On this target, the binder covers a surface made of two unlike parts. One is the face of a helix lined with acidic side chains. The other is a strand and the loop after it, where greasy residues sit beside a few lysines. The target is a DUF960 domain-containing protein from Neobacillus, and the binder is a nanobody, which reaches it mainly through its three variable loops, CDR1, CDR2 and CDR3. Every structure and binding effect described here, however plausible, is a computed prediction and not a measurement.

Target sequence: MFEKEKNRFVTRSVDSEVPIEIQVLIWDFIDELKEKRQSEMDYLQVFQLTIQDGVQVIINTQEEPLKEDCIKVTVPKNKMLSTRIWVMDDGNYSTMLFPSDY
Starting binder sequence: QVQLVESGGGLVQAGGSLRLSCAASGSYFSSYDRGWYRQAPGKQRDFLAVINLFGEPEYADSVKGRFTISRDNAKNTAYLQMNSLKVEDTAVYYCAADRYTSTNTIYWGQGTQVTVSS

Predicted complex (target, then binder):
């Protein structure tokens, strides 16, 4: 699930609106979560991006089993995001998308 | 877990240059701030430089203009280019990787010795 290689995609909307550095960050966070959660990794990973005290906060959640993890990263002010991003695995491919892309 | 290994330290004449490298193992370092610190005998560990995931550096005043931090995420490596070295730059140099988590953990390397002779 969520294989690194050629099986990772982003929607056109995500590619145009999310800085490439943040896209890479989310994929790296997925890789970390895969190692931590192993067989408990859910097919839908939710990332809530918020700005708290001038810092980019990214909160990951999944529903089954319920899990939450959080990172904080330094991002230039003009590139910080307040949005929700999904990463979904369909068995063959993983796609990074906005909920509105679904 | 995260493992950081410094290299490139050694003996150098005053006025000379060295390039330190900090190779990281672990698949998740592109989202970390990468930093350099140093500690002279009997002194506190001093901040030198940090570079964020976007490649934006910040420097301590004491090294600004002489030291340059950079990173290569494809090689999972951070660098410190040190020019115009002075005897007072003699110290053990440590690299660091930092990303705020719920536990707020900083990862440190073991250090590499830099000795500047007059």
């Amino acid at each position: 699930m969520f294989e690194k290689e050629k099986n990772r995609f982003v929607t056109r909307s995500v590619d145009s609106e999310v800085p490439i550095e943040i896209q890479v960050l989310i994929w790296d966070f997925i890789d970390e979560l895969k190692e931590k959660r192993q067989s408990e990794m859910d097919y839908l990973q939710v990332f809530q991006l918020t700005i708290q005290d001038g810092v980019q906060v990214i909160i990951n959640t999944q529903e089954e089993p319920l899990k939450e993890d959080c990172i904080k990263v330094t991002v230039p002010k003009n590139k910080m995001l307040s949005t929700r991003i999904w990463v979904m695995d369909d068995g063959n491919y993983s796609t990074m998308l906005f909920p509105s892309d679904y | 877990q995260v493992q950081l290994v410094e290299s490139g330290g050694g003996l150098v004449q005053a006025g000379g240059s060295l390039r330190l490298s900090c190779a990281a193992s672990g698949s998740y370092f592109s989202s970390y701030d990468r930093g350099w610190y140093r500690q002279a005998p009997g002194k506190q560990r001093d901040f030198l430089a940090v570079i964020n995931l976007f490649g934006e550096p910040e420097y301590a005043d004491s090294v600004k203009g002489r030291f340059t931090i950079s990173r290569d995420n494809a090689k999972n490596t951070a660098y410190l280019q040190m020019n115009s070295l002075k005897v007072e730059d003699t110290a053990v140099y440590y690299c660091a990787a930092d990303r705020y988590t719920s536990t707020n953990t900083i990862y440190w390397g073991q250090g590499t010795q830099v000795t500047v002779s007059s």

Residues are numbered straight along each chain, not by an antibody scheme. In the starting model, CDR1 meets the acidic helix: the binder's Tyr28 lies against the target's Asp28, Asp31, Glu32 and Glu35. In CDR2, Phe54 covers the target's Pro19, Glu21, Ile22, Val75, Pro76 and Lys79. In CDR3, Arg99 forms a salt bridge with the target's Glu32, and Tyr100 pairs backbone to backbone with the target's Lys72. This design is the first incumbent, and each new design is compared with the incumbent of its moment.

The first substitution is Leu53Gln; binding call: predicted to be far weaker than the incumbent, which stays. Leu53, in CDR2, only grazes the target's Glu21, Leu25, Thr74 and Val75. With glutamine the model finds no dependable placement, perhaps because a polar side chain suits this partly greasy spot less well.

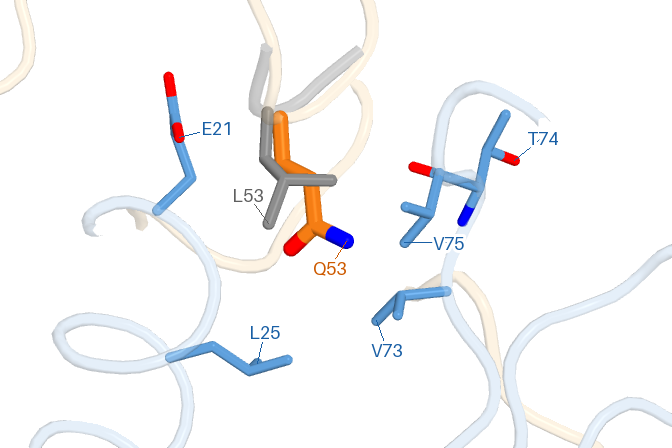
Leu53Gln on the earlier design's pose, with the old side chain gray, the new one orange and the target's Glu21, Leu25, Val73, Thr74 and Val75 blue. These views use one predicted model apiece and draw its polar contacts as dashes; some don't hold up in repeat predictions, and the text doesn't count them.

In our computational screen, Glu56Lys is predicted to weaken binding, so the incumbent stays. Glu56, at the far side of CDR2, rests on the target's Pro76. The lysine version has no reliable modelled pose. Reversing the charge may be unwelcome with the target's Lys79 in the same region.

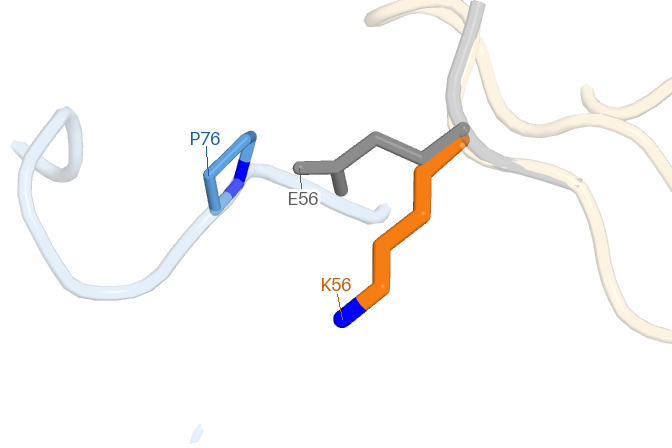
Glu56Lys on the earlier design's pose, beside the target's Pro76.

Following Tyr28His and Arg99Asp together, predicted binding to the target is greatly reduced, and the incumbent stays. Tyr28 had touched four acidic residues and hydrogen-bonded to Glu35 and the backbone of Asp31; Arg99 had paired with Glu32. Neither new contact can be read with confidence. Aspartate would probably repel Glu32, but the pair cannot be split into separate effects.

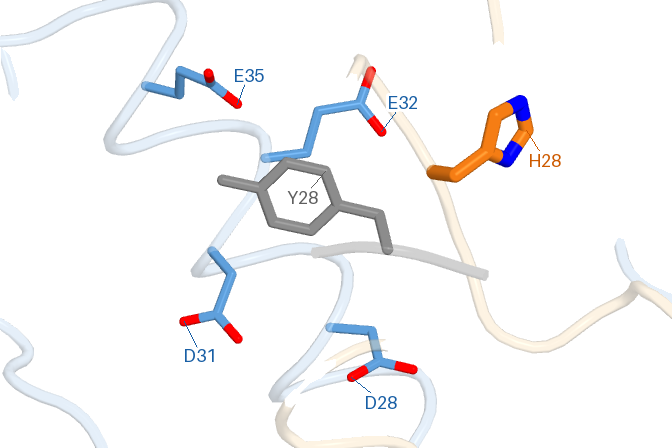
Tyr28His, near the target's Asp28, Asp31, Glu32 and Glu35.

Thr103Ser in the binder, when compared with the incumbent, produces about equivalent predicted binding, and it is not carried forward. Residue 103, in CDR3, has no lasting contact with the target before or after. A small hydroxyl side chain replaces another, so little change is unsurprising.

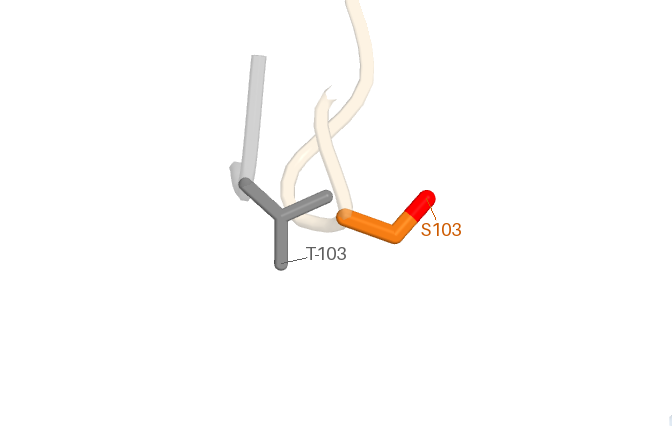
Thr103Ser, with no target residue close enough to be drawn.

The next design pairs Phe54Leu with Glu56Asp; binding call: predicted to be far weaker than the incumbent, which stays. Both residues are in CDR2, with Phe54 spread over its broad patch and Glu56 on Pro76. The new placements are uncertain. Leucine is smaller than phenylalanine and may cover less of the patch, though Glu56Asp may share the blame.

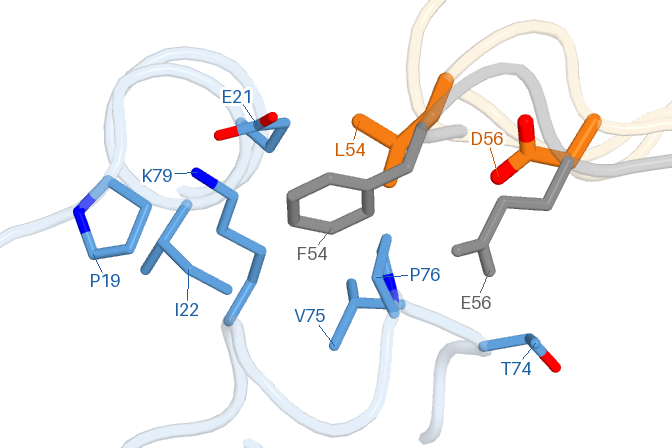
Phe54Leu and Glu56Asp, near the target's Pro19, Glu21, Ile22, Thr74, Val75, Pro76 and Lys79.

In our computational screen, Tyr28Lys with Phe54Asn is predicted to weaken binding severely, leaving the incumbent in place. One substitution faces the acidic helix and the other the greasy patch, and neither gets a trustworthy pose. Asparagine, small and polar, is a likely poor substitute for an aromatic ring, but the two effects remain tangled.

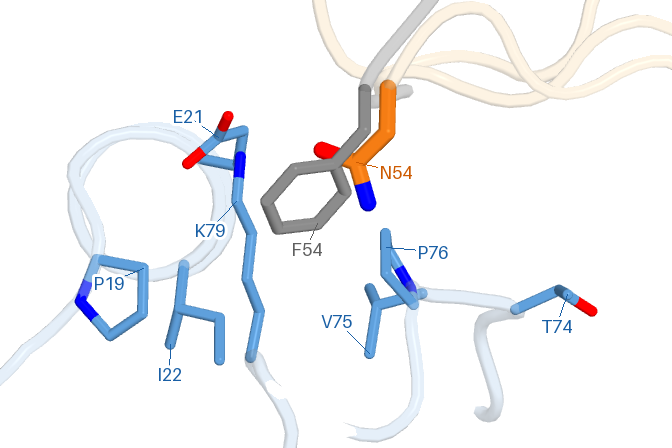
Phe54Asn, near the target's Pro19, Glu21, Ile22, Thr74, Val75, Pro76 and Lys79.

Following Tyr28Lys and Leu53Glu, predicted binding to the target is again greatly reduced, and the incumbent stays. Lysine might look well matched to the acidic helix, yet the model does not place it securely. Glutamate at 53 may also be repelled by the target's Glu21, so this design cannot show which change costs more.

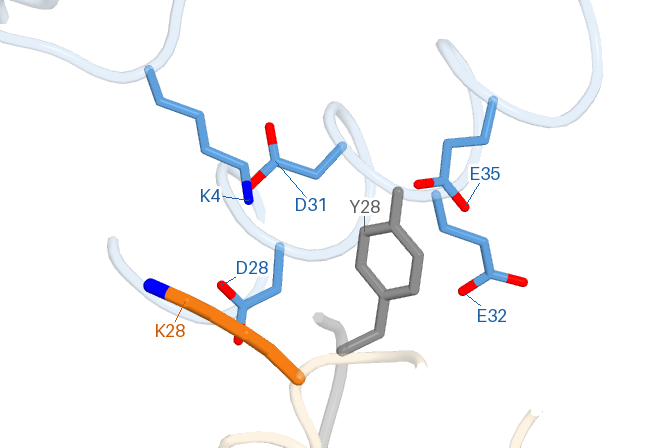
Tyr28Lys on the earlier design's pose, near the target's Lys4, Asp28, Asp31, Glu32 and Glu35.

Phe54Arg in the binder, when compared with the incumbent, produces far looser predicted binding, so the incumbent stays. Here position 54 changes alone. The phenylalanine's wide contact gives way to a side chain with no settled position, plausibly because a positive charge fits poorly among Ile22, Val75 and Pro76, with Lys79 close by.

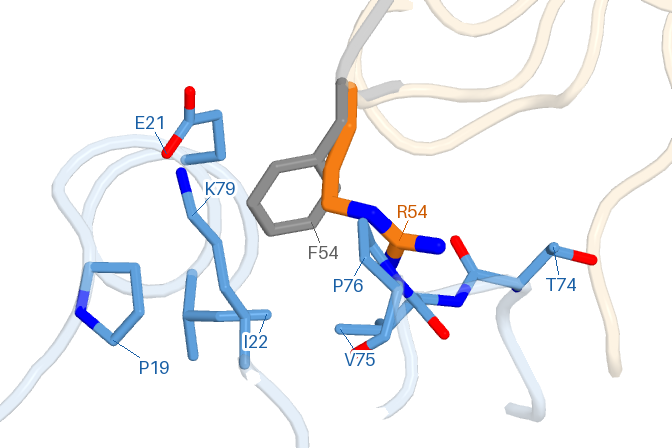
Phe54Arg on the earlier design's pose, near the target's Pro19, Glu21, Ile22, Thr74, Val75, Pro76 and Lys79.

The next substitution is Tyr100Phe; binding call: predicted to be improved, making this the new incumbent. Residue 100, in CDR3, keeps both its backbone pairing with the target's Lys72 and its contact with that side chain. The lost hydroxyl had no visible role, so shedding its polarity may help. Ser31 of the binder also gains a hydrogen bond to the target's Asp28.

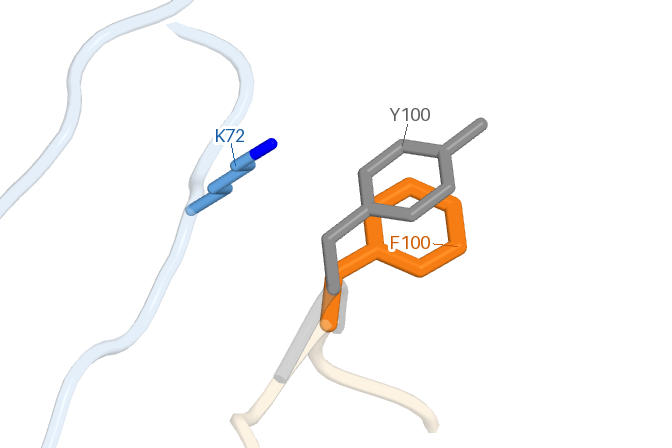
Tyr100Phe, beside the target's Lys72.

In our computational screen, Asp33Glu is predicted to leave binding about unchanged, and the incumbent stays. Asp33, in CDR1, merely brushes the target's Thr74. The longer glutamate hydrogen-bonds to both the side chain and the backbone of Thr74. The contacts do not explain why these additions bring no predicted gain.

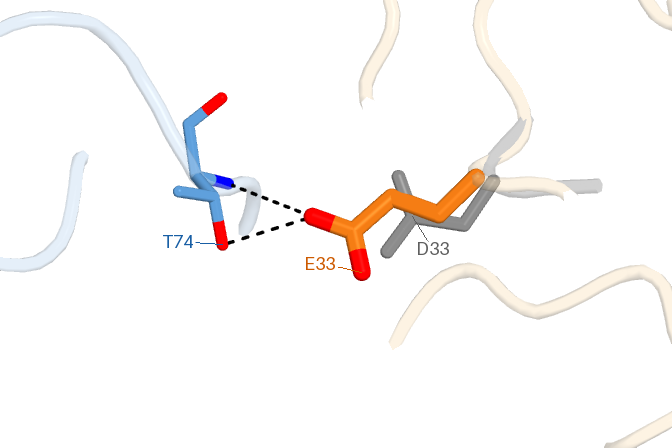
Asp33Glu, beside the target's Thr74.

Following Phe29Ser and Ser30Arg, predicted binding to the target is greatly enhanced, and the design becomes the incumbent. Both residues are in CDR1. Phe29 had no steady contact, and Ser29 only skims the target's Asp28. Arg30 lies against Val24, forms a salt bridge with Asp28 and hydrogen-bonds to it through its backbone. The new charge pairing is a likely contributor, but neither substitution is tested alone.

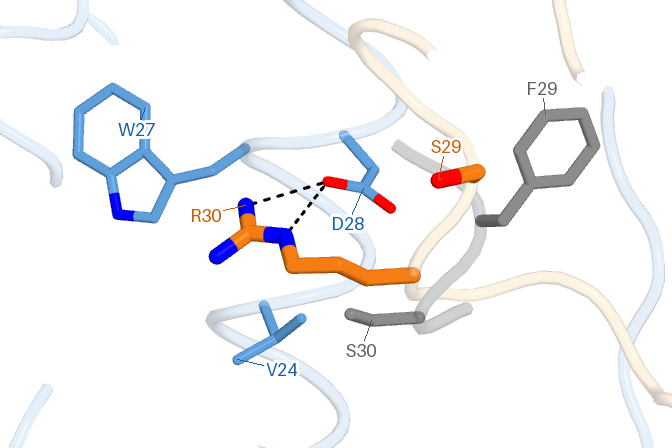
Phe29Ser and Ser30Arg, near the target's Val24, Trp27 and Asp28.

Leu53Ile in the binder, when compared with the incumbent, produces looser predicted binding, so the incumbent stays. Isoleucine keeps the contact with the target's Glu21. Elsewhere Tyr28 gains a hydrogen bond to the backbone of Asp31, and Phe54 now reaches Pro19. These contacts do not account for the loss.

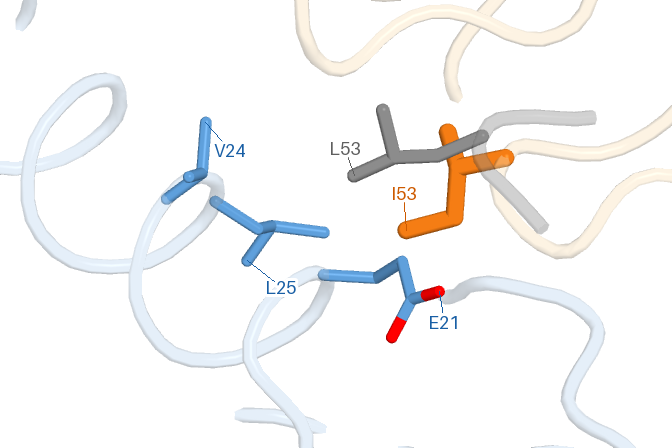
Leu53Ile, near the target's Glu21, Val24 and Leu25.

The next design combines Asp33Glu with Leu53Ile; binding call: predicted to be far weaker than the incumbent, which stays. Glu33 again hydrogen-bonds to the target's Thr74, and Ile53 still touches Glu21. Phe54 reaches Pro19, Arg99 reaches Leu25, and Ser102 pairs with the backbone of Cys70. Against these gains, Arg30 and Ser31 lose their backbone hydrogen bonds to Asp28, which may matter more.

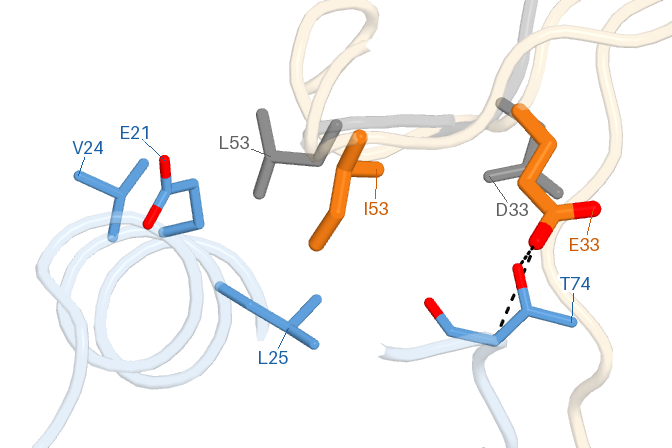
Asp33Glu and Leu53Ile, near the target's Glu21, Val24, Leu25 and Thr74.

In our computational screen, Tyr32Phe with Phe100Val is predicted to strengthen binding, and the design becomes the incumbent. Tyr32, in CDR1, had only skimmed the target's Glu32, and Phe32 has no steady contact. Val100 keeps the backbone pairing and the side-chain contact with Lys72, which suggests that a smaller nonpolar group is enough there. How the gain divides between the two is unknown.

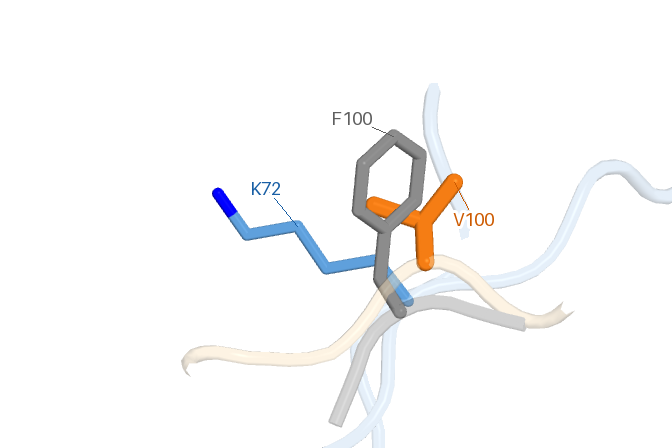
Phe100Val, beside the target's Lys72.

Following Phe54Leu and Thr101Tyr, predicted binding to the target is greatly reduced, and the incumbent stays. Phe54 had covered Glu21, Ile22, Val75, Pro76 and Lys79, while Thr101, in CDR3, rested on the target's Ile71. Neither replacement is placed reliably. Tyrosine is much bulkier than threonine and may crowd its site, but the smaller Leu54 could also be at fault.

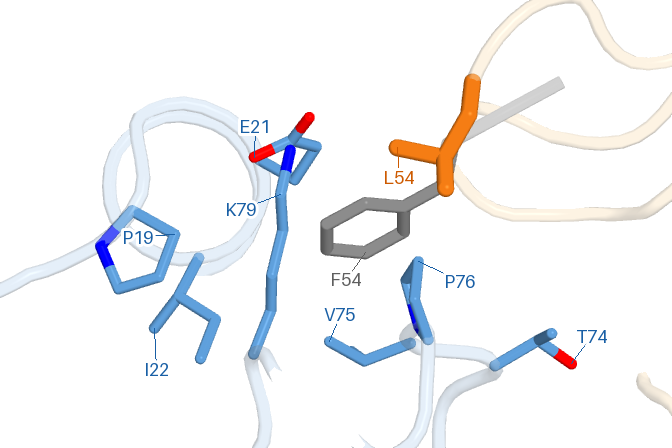
Phe54Leu, near the target's Pro19, Glu21, Ile22, Thr74, Val75, Pro76 and Lys79.

Arg99Asn with Val100Gln in the binder, when compared with the incumbent, produces far looser predicted binding, so the incumbent stays. Both residues lose their lasting contacts, including the salt bridge to Glu32 and the backbone pairing with Lys72. Contacts made by Gln1, Asn52 and Glu56 vanish too. Asparagine has no charge with which to answer Glu32, a probable part of the damage.

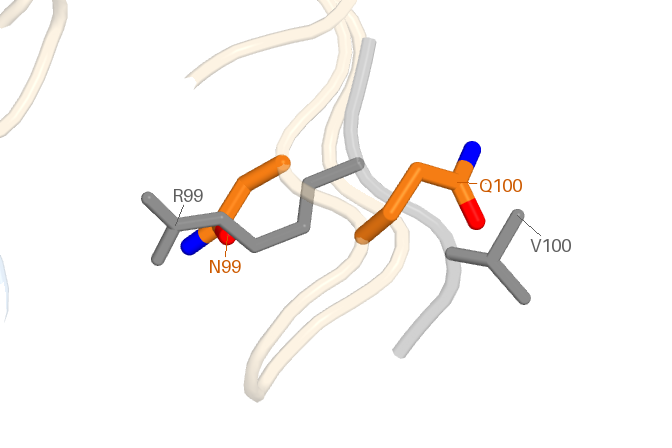
Arg99Asn and Val100Gln, with the old binder laid onto the new pose and no target residue close enough to be drawn.

The next design joins Phe54Tyr to Glu56Ser; binding call: predicted to be far weaker than the incumbent, which stays. Tyrosine keeps the aromatic ring, yet neither new residue has a dependable pose. The added hydroxyl may sit badly in the greasy patch, although Glu56Ser, which removes a charge, could contribute as well.

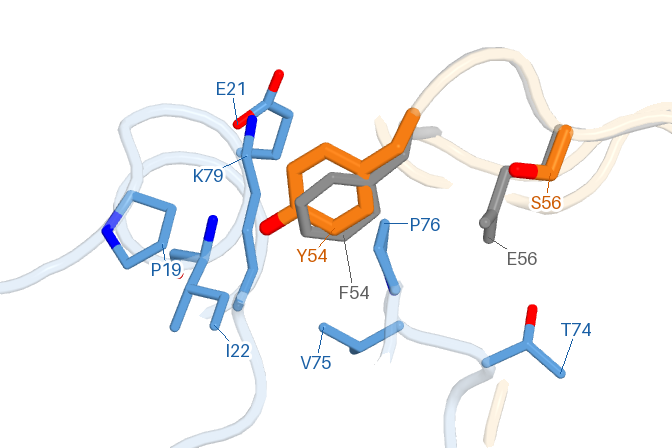
Phe54Tyr and Glu56Ser on the earlier design's pose, near the target's Pro19, Glu21, Ile22, Thr74, Val75, Pro76 and Lys79.

In our computational screen, Tyr28Trp with Ser29Ile is predicted to weaken binding, and the incumbent stays. Trp28 still lies against the target's Asp28, Asp31 and Glu32 but loses Glu35, including the hydrogen bond. Ile29 only skims Asp28, as Ser29 did. Hydrogen bonds from Gln1 and Asn52 disappear too. Tryptophan lacks tyrosine's hydroxyl, which may explain part of the loss.

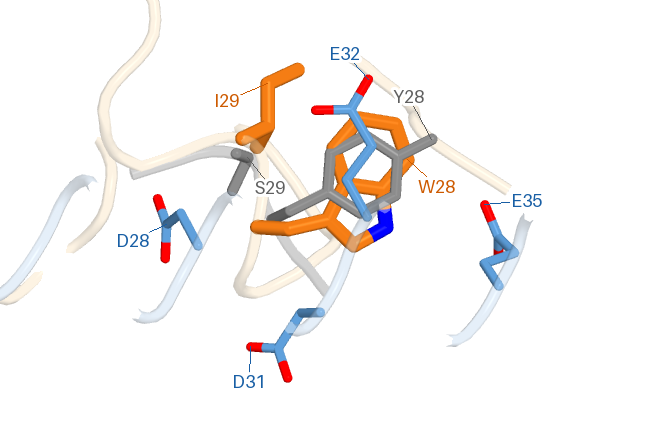
Tyr28Trp and Ser29Ile, near the target's Asp28, Asp31, Glu32 and Glu35.

The best design overall is therefore the one that adds Tyr32Phe and Phe100Val to Phe29Ser and Ser30Arg. It is predicted to bind far better than the starting design.

Final binder sequence: QVQLVESGGGLVQAGGSLRLSCAASGSYSRSFDRGWYRQAPGKQRDFLAVINLFGEPEYADSVKGRFTISRDNAKNTAYLQMNSLKVEDTAVYYCAADRVTSTNTIYWGQGTQVTVSS

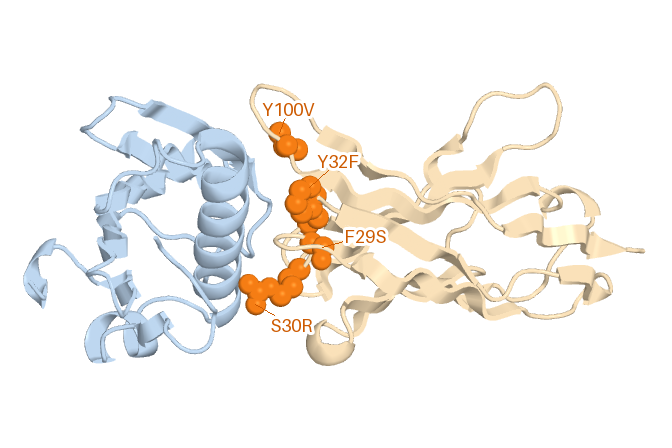
The whole final complex, with the target pale blue, the binder pale orange and the side chains that differ from the start shown as orange spheres.

For this target, the predictions favor a binder that treats the two parts of the surface differently. Against the acidic helix, they favor tyrosine at 28 and arginine at 99. Every replacement tried at either position scores worse, though always alongside another substitution. Arginine at 30 appears useful beside Asp28, with the caution that it arrives together with Ser29.

Against the greasy patch, phenylalanine at 54 is the clearest preference. Arginine fails there alone, and leucine, asparagine and tyrosine fail in pairs. Leucine at 53 is favored over both glutamine and isoleucine, each tested alone. Glutamate at 56 is preferred to lysine, while the evidence against aspartate and serine is shared with changes at 54.

Position 100 favors a nonpolar side chain that preserves the backbone pairing with Lys72: phenylalanine improves on tyrosine, and valine does well in a pair. Positions 33 and 103 tolerate the conservative changes tried alone. What to avoid, on these predictions, is a negative charge facing the acidic helix, a polar or charged group in place of Phe54, and the assumption that an extra hydrogen bond must mean tighter binding.